# Fitting an antibody to an Enterococcus SseB domain protein

The surface this antibody covers runs from the target's N-terminus and a neighbouring basic loop, across an exposed strand, to helices and loops that mix hydrophobic and acidic side chains. The target is the enhanced serine sensitivity protein SseB C-terminal domain-containing protein from Enterococcus, and the binder is an antibody Fv.

Target sequence: MSIGIPREYPEFFVDKCKKIFKKETKINKAFLLQMVRKNLQKSYLLVIDSKDEDQILPYVSISNKVQKYLGKEDILDIISLNSDFGRNVTKEYNPFYEK

Starting antibody: VH: QVQLPESGPRLVKPSETLSLTCSVSGESRGGSIYSWTWIRQHPGKGLEWIGNIYFIGRTEYSPSLKTRLTISIDTSKNQFYLRLNSATAADTAVYYCARGRYEKDSDGNYSPVMDVWGQGTTVTVSS VL: DIVMTQSPLSLPVTPGEPASISCRSSQSLVDSDGSNYLDWYLQKPGQSPQLLIYLASNRYSGVPDRFSGSGSGTYFTLKISRVEAEDVGVYYCMQTVEIPYTFGQGTKVEIK

Backbone model:
Amino acid sequence: MSIGIPREYPEFFVDKCKKIFKKETKINKAFLLQMVRKNLQKSYLLVIDSKDEDQILPYVSISNKVQKYLGKEDILDIISLNSDFGRNVTKEYNPFYEK
Amino acid sequence: QVQLPESGPRLVKPSETLSLTCSVSGESRGGSIYSWTWIRQHPGKGLEWIGNIYFIGRTEYSPSLKTRLTISIDTSKNQFYLRLNSATAADTAVYYCARGRYEKDSDGNYSPVMDVWGQGTTVTVSS
Amino acid sequence: DIVMTQSPLSLPVTPGEPASISCRSSQSLVDSDGSNYLDWYLQKPGQSPQLLIYLASNRYSGVPDRFSGSGSGTYFTLKISRVEAEDVGVYYCMQTVEIPYTFGQGTKVEIK
Repeated sequence: MSIGIPREYPEFFVDKCKKIFKKETKINKAFLLQMVRKNLQKSYLLVIDSKDEDQILPYVSISNKVQKYLGKEDILDIISLNSDFGRNVTKEYNPFYEK
Repeated sequence: QVQLPESGPRLVKPSETLSLTCSVSGESRGGSIYSWTWIRQHPGKGLEWIGNIYFIGRTEYSPSLKTRLTISIDTSKNQFYLRLNSATAADTAVYYCARGRYEKDSDGNYSPVMDVWGQGTTVTVSS
Repeated sequence: DIVMTQSPLSLPVTPGEPASISCRSSQSLVDSDGSNYLDWYLQKPGQSPQLLIYLASNRYSGVPDRFSGSGSGTYFTLKISRVEAEDVGVYYCMQTVEIPYTFGQGTKVEIK
């Protein structure tokens, strides 16, 4: 699976995320990537850096707020930047949101 | 160390619901795309993938089980669940839960792998 | 569904000697990234499965270098250069190209 910046960048979704995240005082940074697989819908990866690292960050709540701004068949997954995977996939990219 | 003990009734009657819990301990769940996976192993046979749930609640089900199957997660308890309705003798198996994780290869590609498995729990469906 | 066929199903071995297990898929396991989505697992007696190899040829962390995977498309091989007593168990290949994800029927490796 290749992971990188979306070729068809979802500007509307990103703009909505920026507005929502400005109200979330815990979120410091966010990256948007795309995971590419054969025979797949667009599969987006949202990587979030949060101030409060109590390990109970409710990613389901974030997904519920933002999923509706993607296409019906688009897949969204969310991970923490504070992980080996999150750090590795974002190394060469800039966040779309930074507090 | 990450541990994934499975629990639930060992005996289920035909037509009733098979319900299992996987409890996650020893690692932060907020750190990556993990799929949490149910797999079963029928007596004297190989492994069968049942389905995945991602940390955010999105599910993928084996088409052969999809109409009877629910996988769910409670992130506040670090648990995920298997519910299989209308059990039959064909559902008799050892049930495993597993952690799905993305591993990077030398070419920079990622693969979803099941890197940690529970110890397994035997469920018998019998009158 | 992609059918995964392993050979042999039973493999008696002598410690110190090489072993080879093959896995064939009914369809190509190559995805758009050019990678082969084929994993190998070992289930030792009385234990849960453990990951050995991912993406056909990549050794998972902590797996001894006597294990190697190769192959592409529809035909894959797991090799053990020098079998040790701890290597006994059932070896499974698995594809993760399309749902349902499917396993081979298993190869039981045991000491003669």

All structures and outcomes here are computed predictions, judged at the interface, rather than measurements. Antibody residues are marked HC for heavy chain or LC for light chain, and unmarked residues belong to the target. Numbering is sequential along each chain, without an antibody scheme. Each design is built on, and compared with, the best so far, called the template.

## The exposed strand and the N-terminus

The first design combines HC Ser32→Gln + HC Arg58→Phe + LC Thr96→Asp, and is predicted to perform worse than the starting template. Originally, HC Arg58 lies against Ile75 and forms a salt bridge with Asp77, the backbone of LC Thr96 hydrogen-bonds to Arg37, and HC Ser32 grazes the surface around Phe85. The variant cannot be placed reliably. Phenylalanine cannot keep a salt bridge, which may matter, but any of the mutations could be responsible.

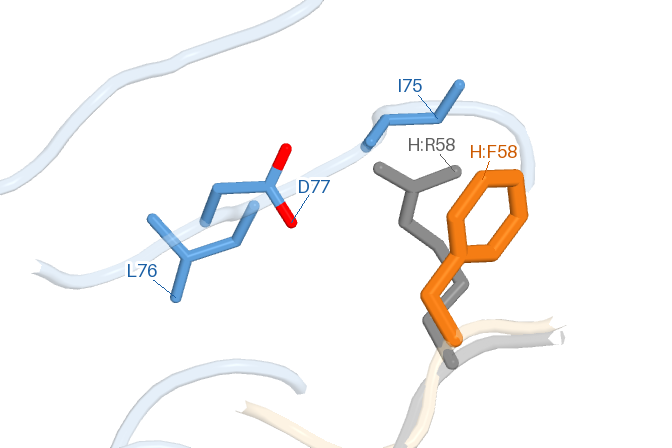
HC Arg58→Phe is laid onto the template's pose beside Ile75, Leu76 and Asp77, with the old side chain gray, the new one orange and target residues blue. Each close-up shows one of several predicted models, with close polar atoms joined by dashes; the description keeps to bonds found in a majority of the models.

With LC Tyr37→Gly, the modelled interaction is favoured, and this becomes the template. The tyrosine, in CDR-L1, hydrogen-bonds to the Met1 backbone and rests on Arg37, whereas glycine makes no lasting contact. Nearby, LC Ser32 gains hydrogen bonds to Ser2 and the Val36 backbone, while HC Tyr110 trades Met1 and Ile3 for Asn88. Any benefit presumably comes from this rearrangement.

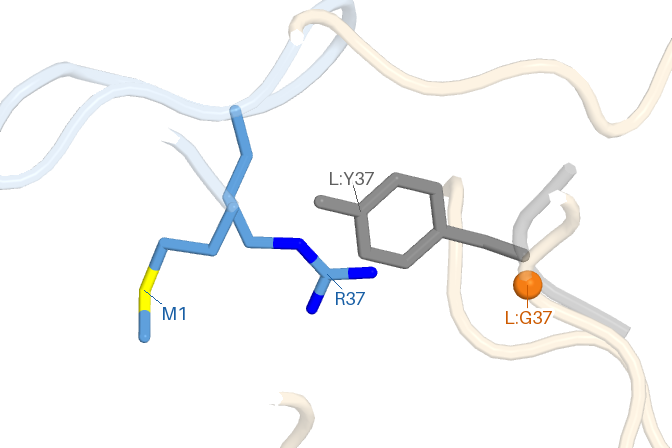
LC Tyr37→Gly is shown with the target's Met1 and Arg37.

## The helices and their flanking loops

With HC Arg101→Asn in CDR-H3, the antibody's hold is expected to loosen. The template's arginine forms a salt bridge with Asp84, and the variant has no dependable pose. A shorter, neutral side chain cannot supply that charge pairing, a plausible reason for the loss.

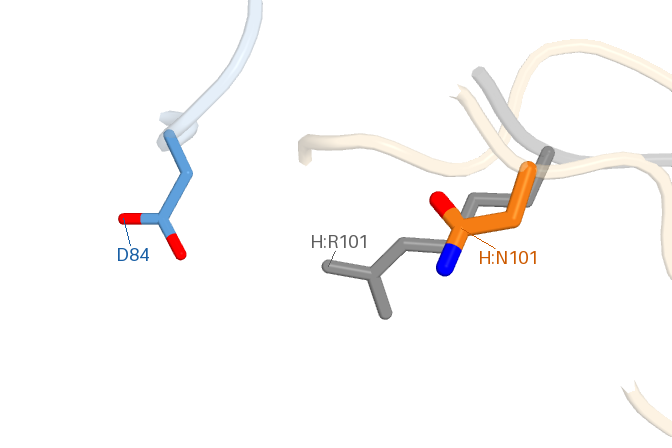
HC Arg101→Asn is shown with the target's Asp84.

The HC Phe55→Leu design is predicted to perform far better than the template, and replaces it. In the template, this CDR-H2 phenylalanine leans on Ile56. Leucine instead sits against Pro58 and Tyr59 and makes a backbone-to-backbone hydrogen bond with Tyr59. HC Val24 and HC Trp36 take up Ile56, and HC Ser32 bonds to the Phe85 backbone. The smaller hydrophobic side chain may let the heavy chain settle more snugly.

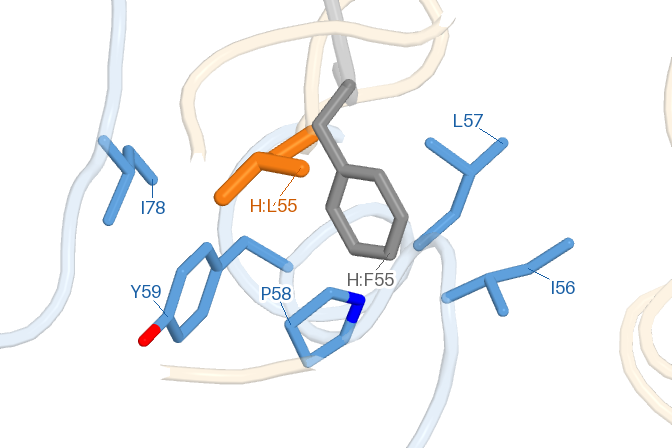
HC Phe55→Leu is shown among the target's Ile56, Leu57, Pro58, Tyr59 and Ile78.

Under HC Gly57→Lys, the predicted interaction is strongly disfavoured. Glycine skims Leu57 and Val60, and lysine only brushes Val60. Packing around Leu57 reshuffles, and the hydrogen bonds from HC Leu55 and HC Trp36 to the target's backbone disappear. A long, charged side chain probably disturbs the loop's fit against this hydrophobic patch.

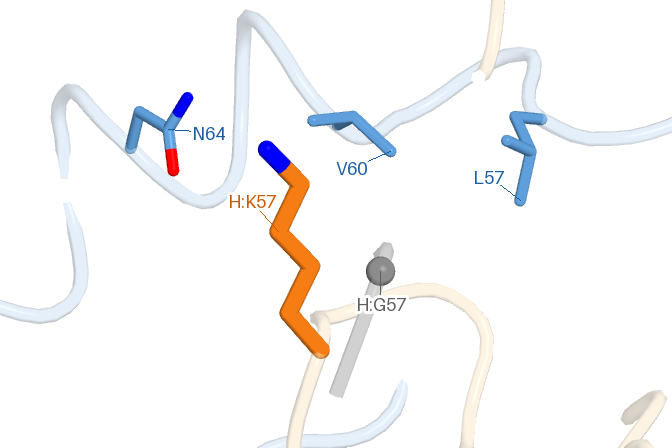
HC Gly57→Lys is shown near the target's Leu57, Val60 and Asn64.

## Around the basic loop

With LC Gly37→Tyr, the hold is predicted to tighten, so tyrosine returns to the template. Where glycine offers no stable contact, it restores the hydrogen bond to the Met1 backbone, and LC Asp31 regains its packing against Lys38. Both removing and restoring this tyrosine have now helped. The intervening HC Leu55 may have changed what suits the site, but the contacts do not settle it.

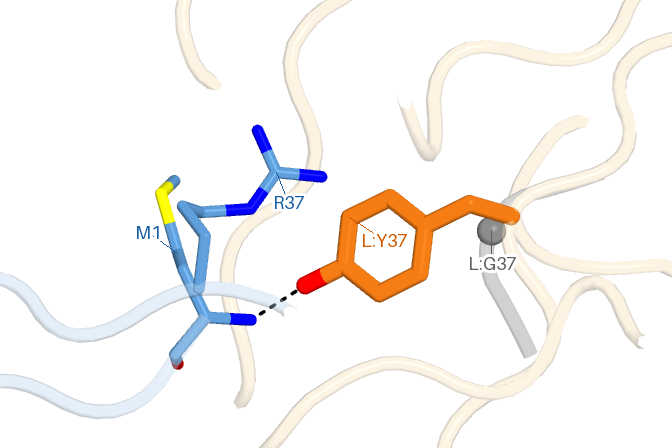
LC Gly37→Tyr is shown with the target's Met1 and Arg37.

The HC Ile56→Ser + LC Ser32→Thr design is computed to outperform the template, and both mutations are kept. HC Ser56 still meets Ile78 but gives up the isoleucine's contacts with Ser63 and Asp77. LC Thr32 preserves serine's side-chain hydrogen bonds to Ser2 and Val36, and extends its packing from Arg37 to Val36 and Lys38. Adding a methyl while keeping the hydroxyl looks useful, though neither mutation is tested alone.

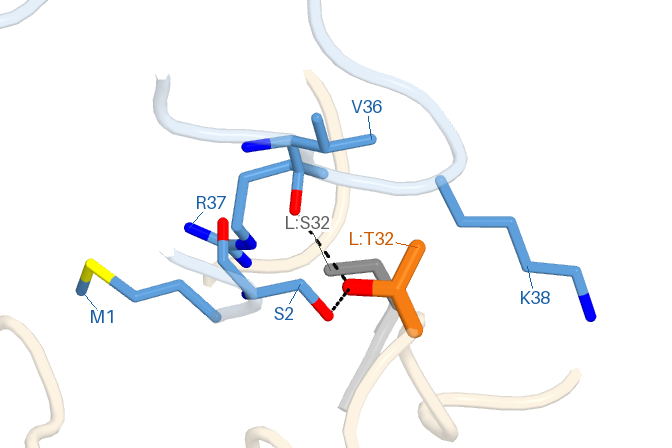
LC Ser32→Thr is shown among the target's Met1, Ser2, Val36, Arg37 and Lys38.

Under LC Asp31→Ala, the modelled interaction is disfavoured. Aspartate nestles against Arg37 and Lys38, forming a salt bridge with the former and a hydrogen bond to the latter's backbone. Alanine keeps none of this, and neighbouring LC Thr32 loses its bond to the Ser2 backbone. The carboxylate appears to anchor CDR-L1 on the basic loop.

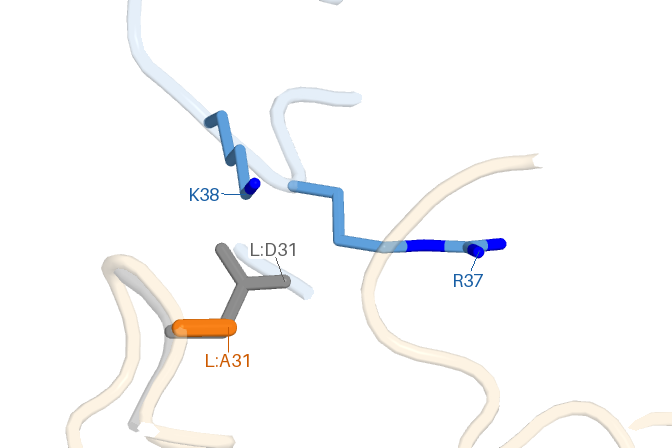
LC Asp31→Ala is shown beside the target's Arg37 and Lys38.

Given HC Ser32→Arg + HC Tyr34→His + LC Tyr37→Lys, the hold is expected to loosen. HC Arg32 merely grazes Ser83, without serine's bond to the Phe85 backbone, and HC His34 loses a faint contact with Ile79. LC Lys37 only brushes Met1, giving up tyrosine's hydrogen bond and packing. The salt bridge from LC Asp31 to Arg37 also breaks. Extra positive charge may suit this region poorly, but the individual effects cannot be separated.

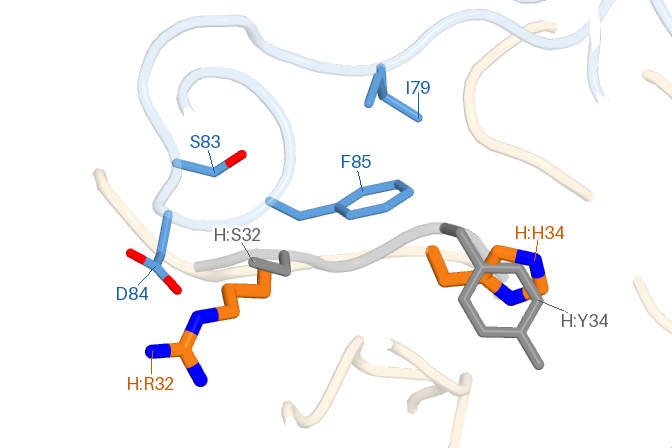
HC Ser32→Arg + HC Tyr34→His are shown near the target's Ile79, Ser83, Asp84 and Phe85.

The LC Asp33→His design is predicted to perform worse than the template. Aspartate lies against Met1 and hydrogen-bonds to its backbone, while histidine engages Ser2 instead. LC Asp31 picks up a bond to Met1 but loses its salt bridge with Arg37, so part of the cost may fall on a neighbour.

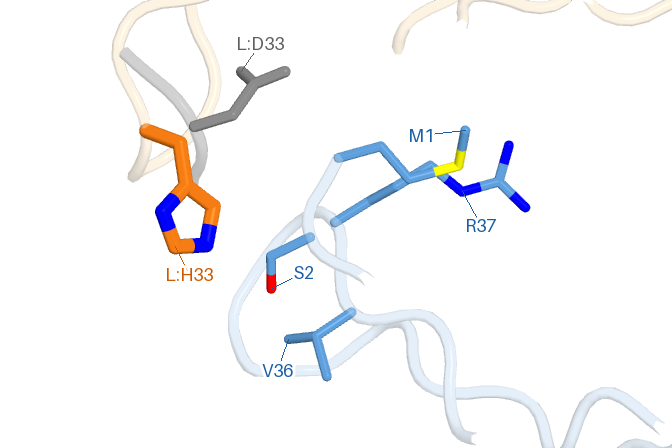
LC Asp33→His is shown with the target's Met1, Ser2, Val36 and Arg37.

With HC Arg58→Phe + LC Thr32→Ser + LC Ile99→Val, the computed interaction is strongly disfavoured. No trustworthy pose emerges, so only the old contacts offer clues: HC Arg58 pairs with Asp77, LC Thr32 fits along Val36 to Lys38, and LC Ile99 rests on Leu40. Both designs containing HC Phe58 fare poorly, which casts suspicion on it without isolating it.

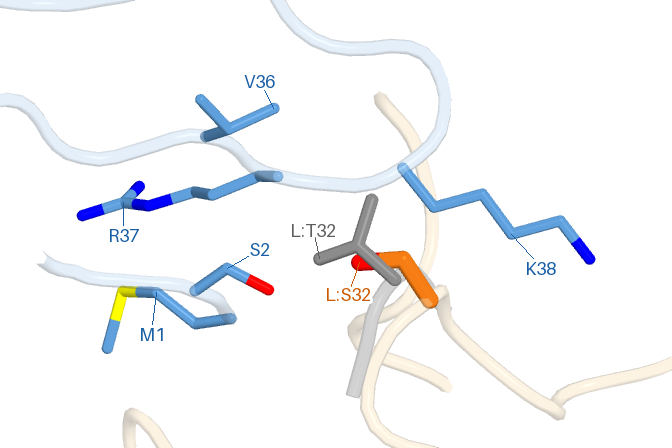
LC Thr32→Ser is shown among the target's Met1, Ser2, Val36, Arg37 and Lys38.

## From Phe85 across the interface

With HC Tyr110→Phe, the predicted hold stays about the same, and the template keeps tyrosine. Either ring at this CDR-H3 position lies against Phe85 and Asn88. Phenylalanine replaces the hydrogen bond to Asp84 with simple packing, suggesting that the hydroxyl adds little.

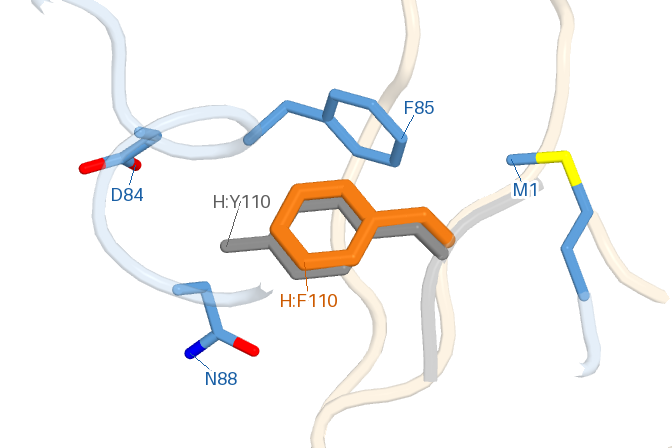
HC Tyr110→Phe is shown with the target's Met1, Asp84, Phe85 and Asn88.

The HC Leu55→Phe design is modelled as performing worse than the template. Leucine here touches Tyr59, and phenylalanine touches both Pro58 and Tyr59, so the local contacts do not explain the drop. Still, swaps in both directions now agree in preferring leucine.

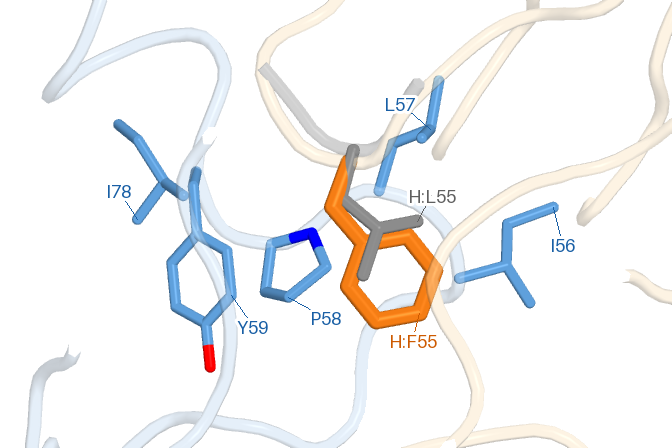
HC Leu55→Phe is shown among the target's Ile56, Leu57, Pro58, Tyr59 and Ile78.

Under LC Asp31→Tyr, the predicted interaction is strongly disfavoured. Tyrosine still leans on Lys38, but loses the bond to its backbone and the salt bridge with Arg37. That arginine now lies close to the like-charged HC Arg58. With both a small and a large neutral replacement falling short, the negative charge seems to be what counts.

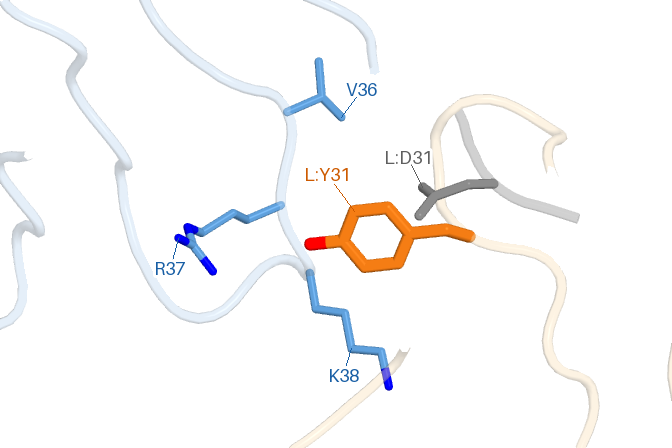
LC Asp31→Tyr is shown beside the target's Val36, Arg37 and Lys38.

With HC Tyr102→Thr, the hold is expected to loosen sharply. This CDR-H3 tyrosine spans Met1 and Phe85, while threonine reaches only Phe85. New packing by HC Tyr34 on Ile79 and Phe85 does not compensate. Bridging the N-terminus and the helix probably takes a large side chain.

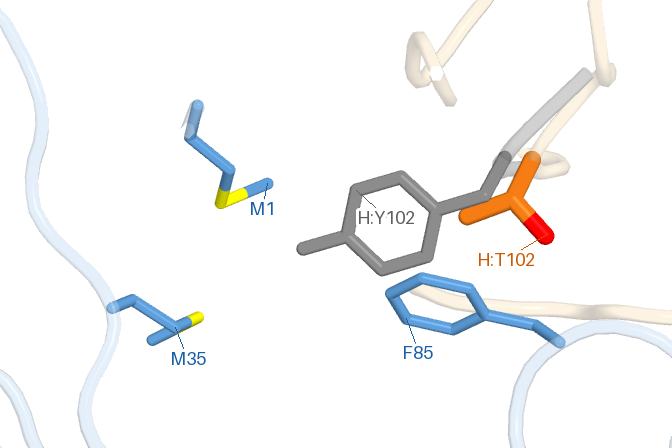
HC Tyr102→Thr is shown with the target's Met1, Met35 and Phe85.

The HC Arg29→Leu + HC Tyr34→His design is predicted to perform far worse than the template. In CDR-H1, the arginine rests on Gln55 and the tyrosine skims Ile79, and neither replacement stays in contact. The whole pose shifts, with HC Tyr110 moving toward Met1 and Ile3 and HC Ser32 losing its bond to Phe85. Which mutation drives this is unclear.

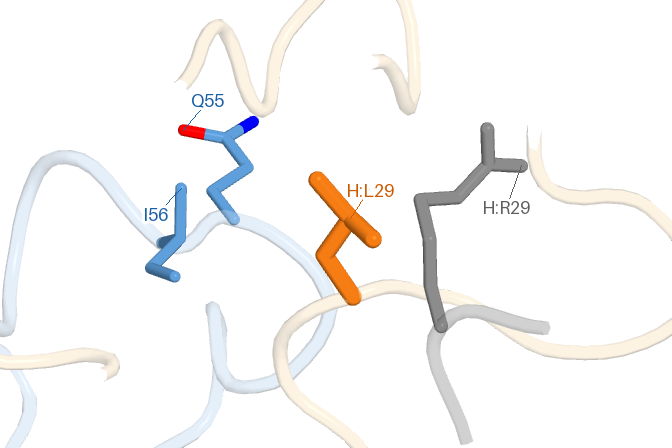
HC Arg29→Leu is shown near the target's Gln55 and Ile56.

Under HC Tyr102→Val + LC Asp33→Trp, the modelled interaction is strongly disfavoured. Both positions let go of Met1: valine keeps only Phe85, and tryptophan lies on Ser2 and Val36. LC Asp31 again loses its salt bridge. These changes echo the single mutations at each site, so both may contribute.

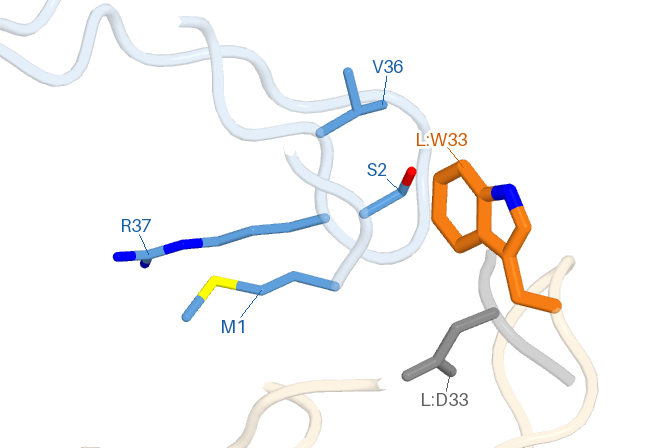
LC Asp33→Trp is shown with the target's Met1, Ser2, Val36 and Arg37.

With HC Ser32→Asp + HC Tyr34→Phe + HC Ser111→Gly, the hold is predicted to tighten, and all three are kept. HC Asp32 retains serine's hydrogen bond to the Phe85 backbone, and also bonds to the Asp84 backbone and packs against that residue. Backbone amides at the start of a helix often welcome a carboxylate, which could explain an acid fitting beside another acid. Neither HC Phe34, which loses tyrosine's light touch on Ile79, nor HC Gly111 makes persistent contact. The aspartate offers the most visible explanation, but its effect is not isolated.

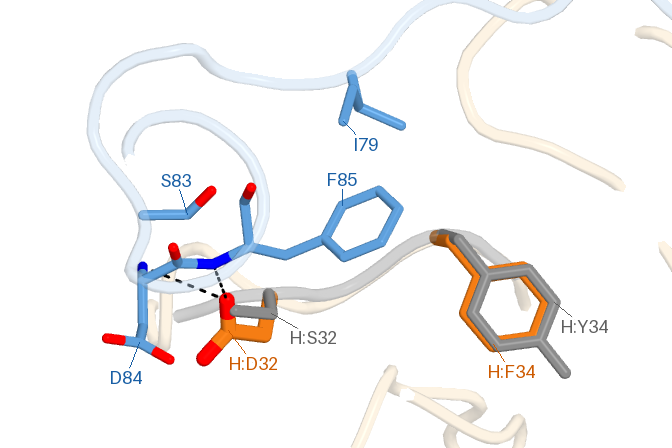
HC Ser32→Asp + HC Tyr34→Phe are shown near the target's Ile79, Ser83, Asp84 and Phe85.

## The whole interface

This last design is the best overall, with a confidently modelled interface and far better predicted binding than the start. It carries HC Ser32→Asp + HC Tyr34→Phe + HC Phe55→Leu + HC Ile56→Ser + HC Ser111→Gly + LC Ser32→Thr.

Final antibody: VH: QVQLPESGPRLVKPSETLSLTCSVSGESRGGDIFSWTWIRQHPGKGLEWIGNIYLSGRTEYSPSLKTRLTISIDTSKNQFYLRLNSATAADTAVYYCARGRYEKDSDGNYGPVMDVWGQGTTVTVSS VL: DIVMTQSPLSLPVTPGEPASISCRSSQSLVDTDGSNYLDWYLQKPGQSPQLLIYLASNRYSGVPDRFSGSGSGTYFTLKISRVEAEDVGVYYCMQTVEIPYTFGQGTKVEIK

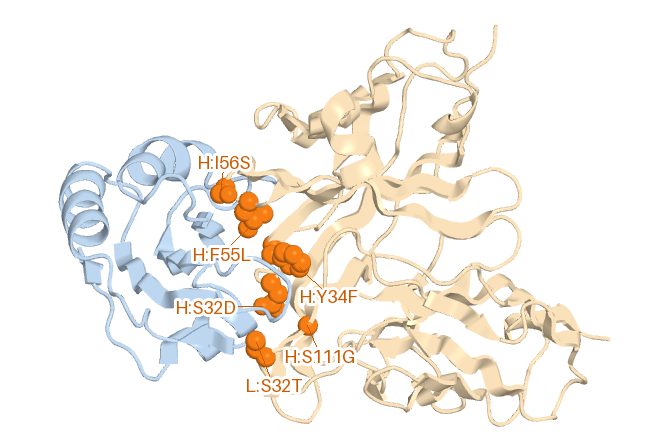
The final complex is shown with the target pale blue, the antibody pale orange and side chains that differ from the start as orange spheres.

At the N-terminus and basic loop, the predictions favour small acidic side chains: LC Asp31 to pair with Arg37, and LC Asp33 to hold Met1. LC Thr32 adds hydrogen bonds and packing, though it was adopted alongside another mutation, and the preference for LC Tyr37 appears to depend on context.

Around Phe85, they favour a large aromatic at HC 102 that also reaches Met1, and accept either tyrosine or phenylalanine at HC 110. Arginine is preferred to asparagine at HC 101, and HC 32 probably suits a short hydrogen-bond acceptor such as aspartate. Along the hydrophobic stretch from Ile56 to Val60, they favour leucine at HC 55 and glycine at HC 57. On weaker evidence, HC Arg58 is worth keeping opposite Asp77.

The changes they discourage are neutralising LC 31, placing a ring at LC 33, shrinking HC 102, and crowding CDR-H2 with phenylalanine at HC 55 or lysine at HC 57.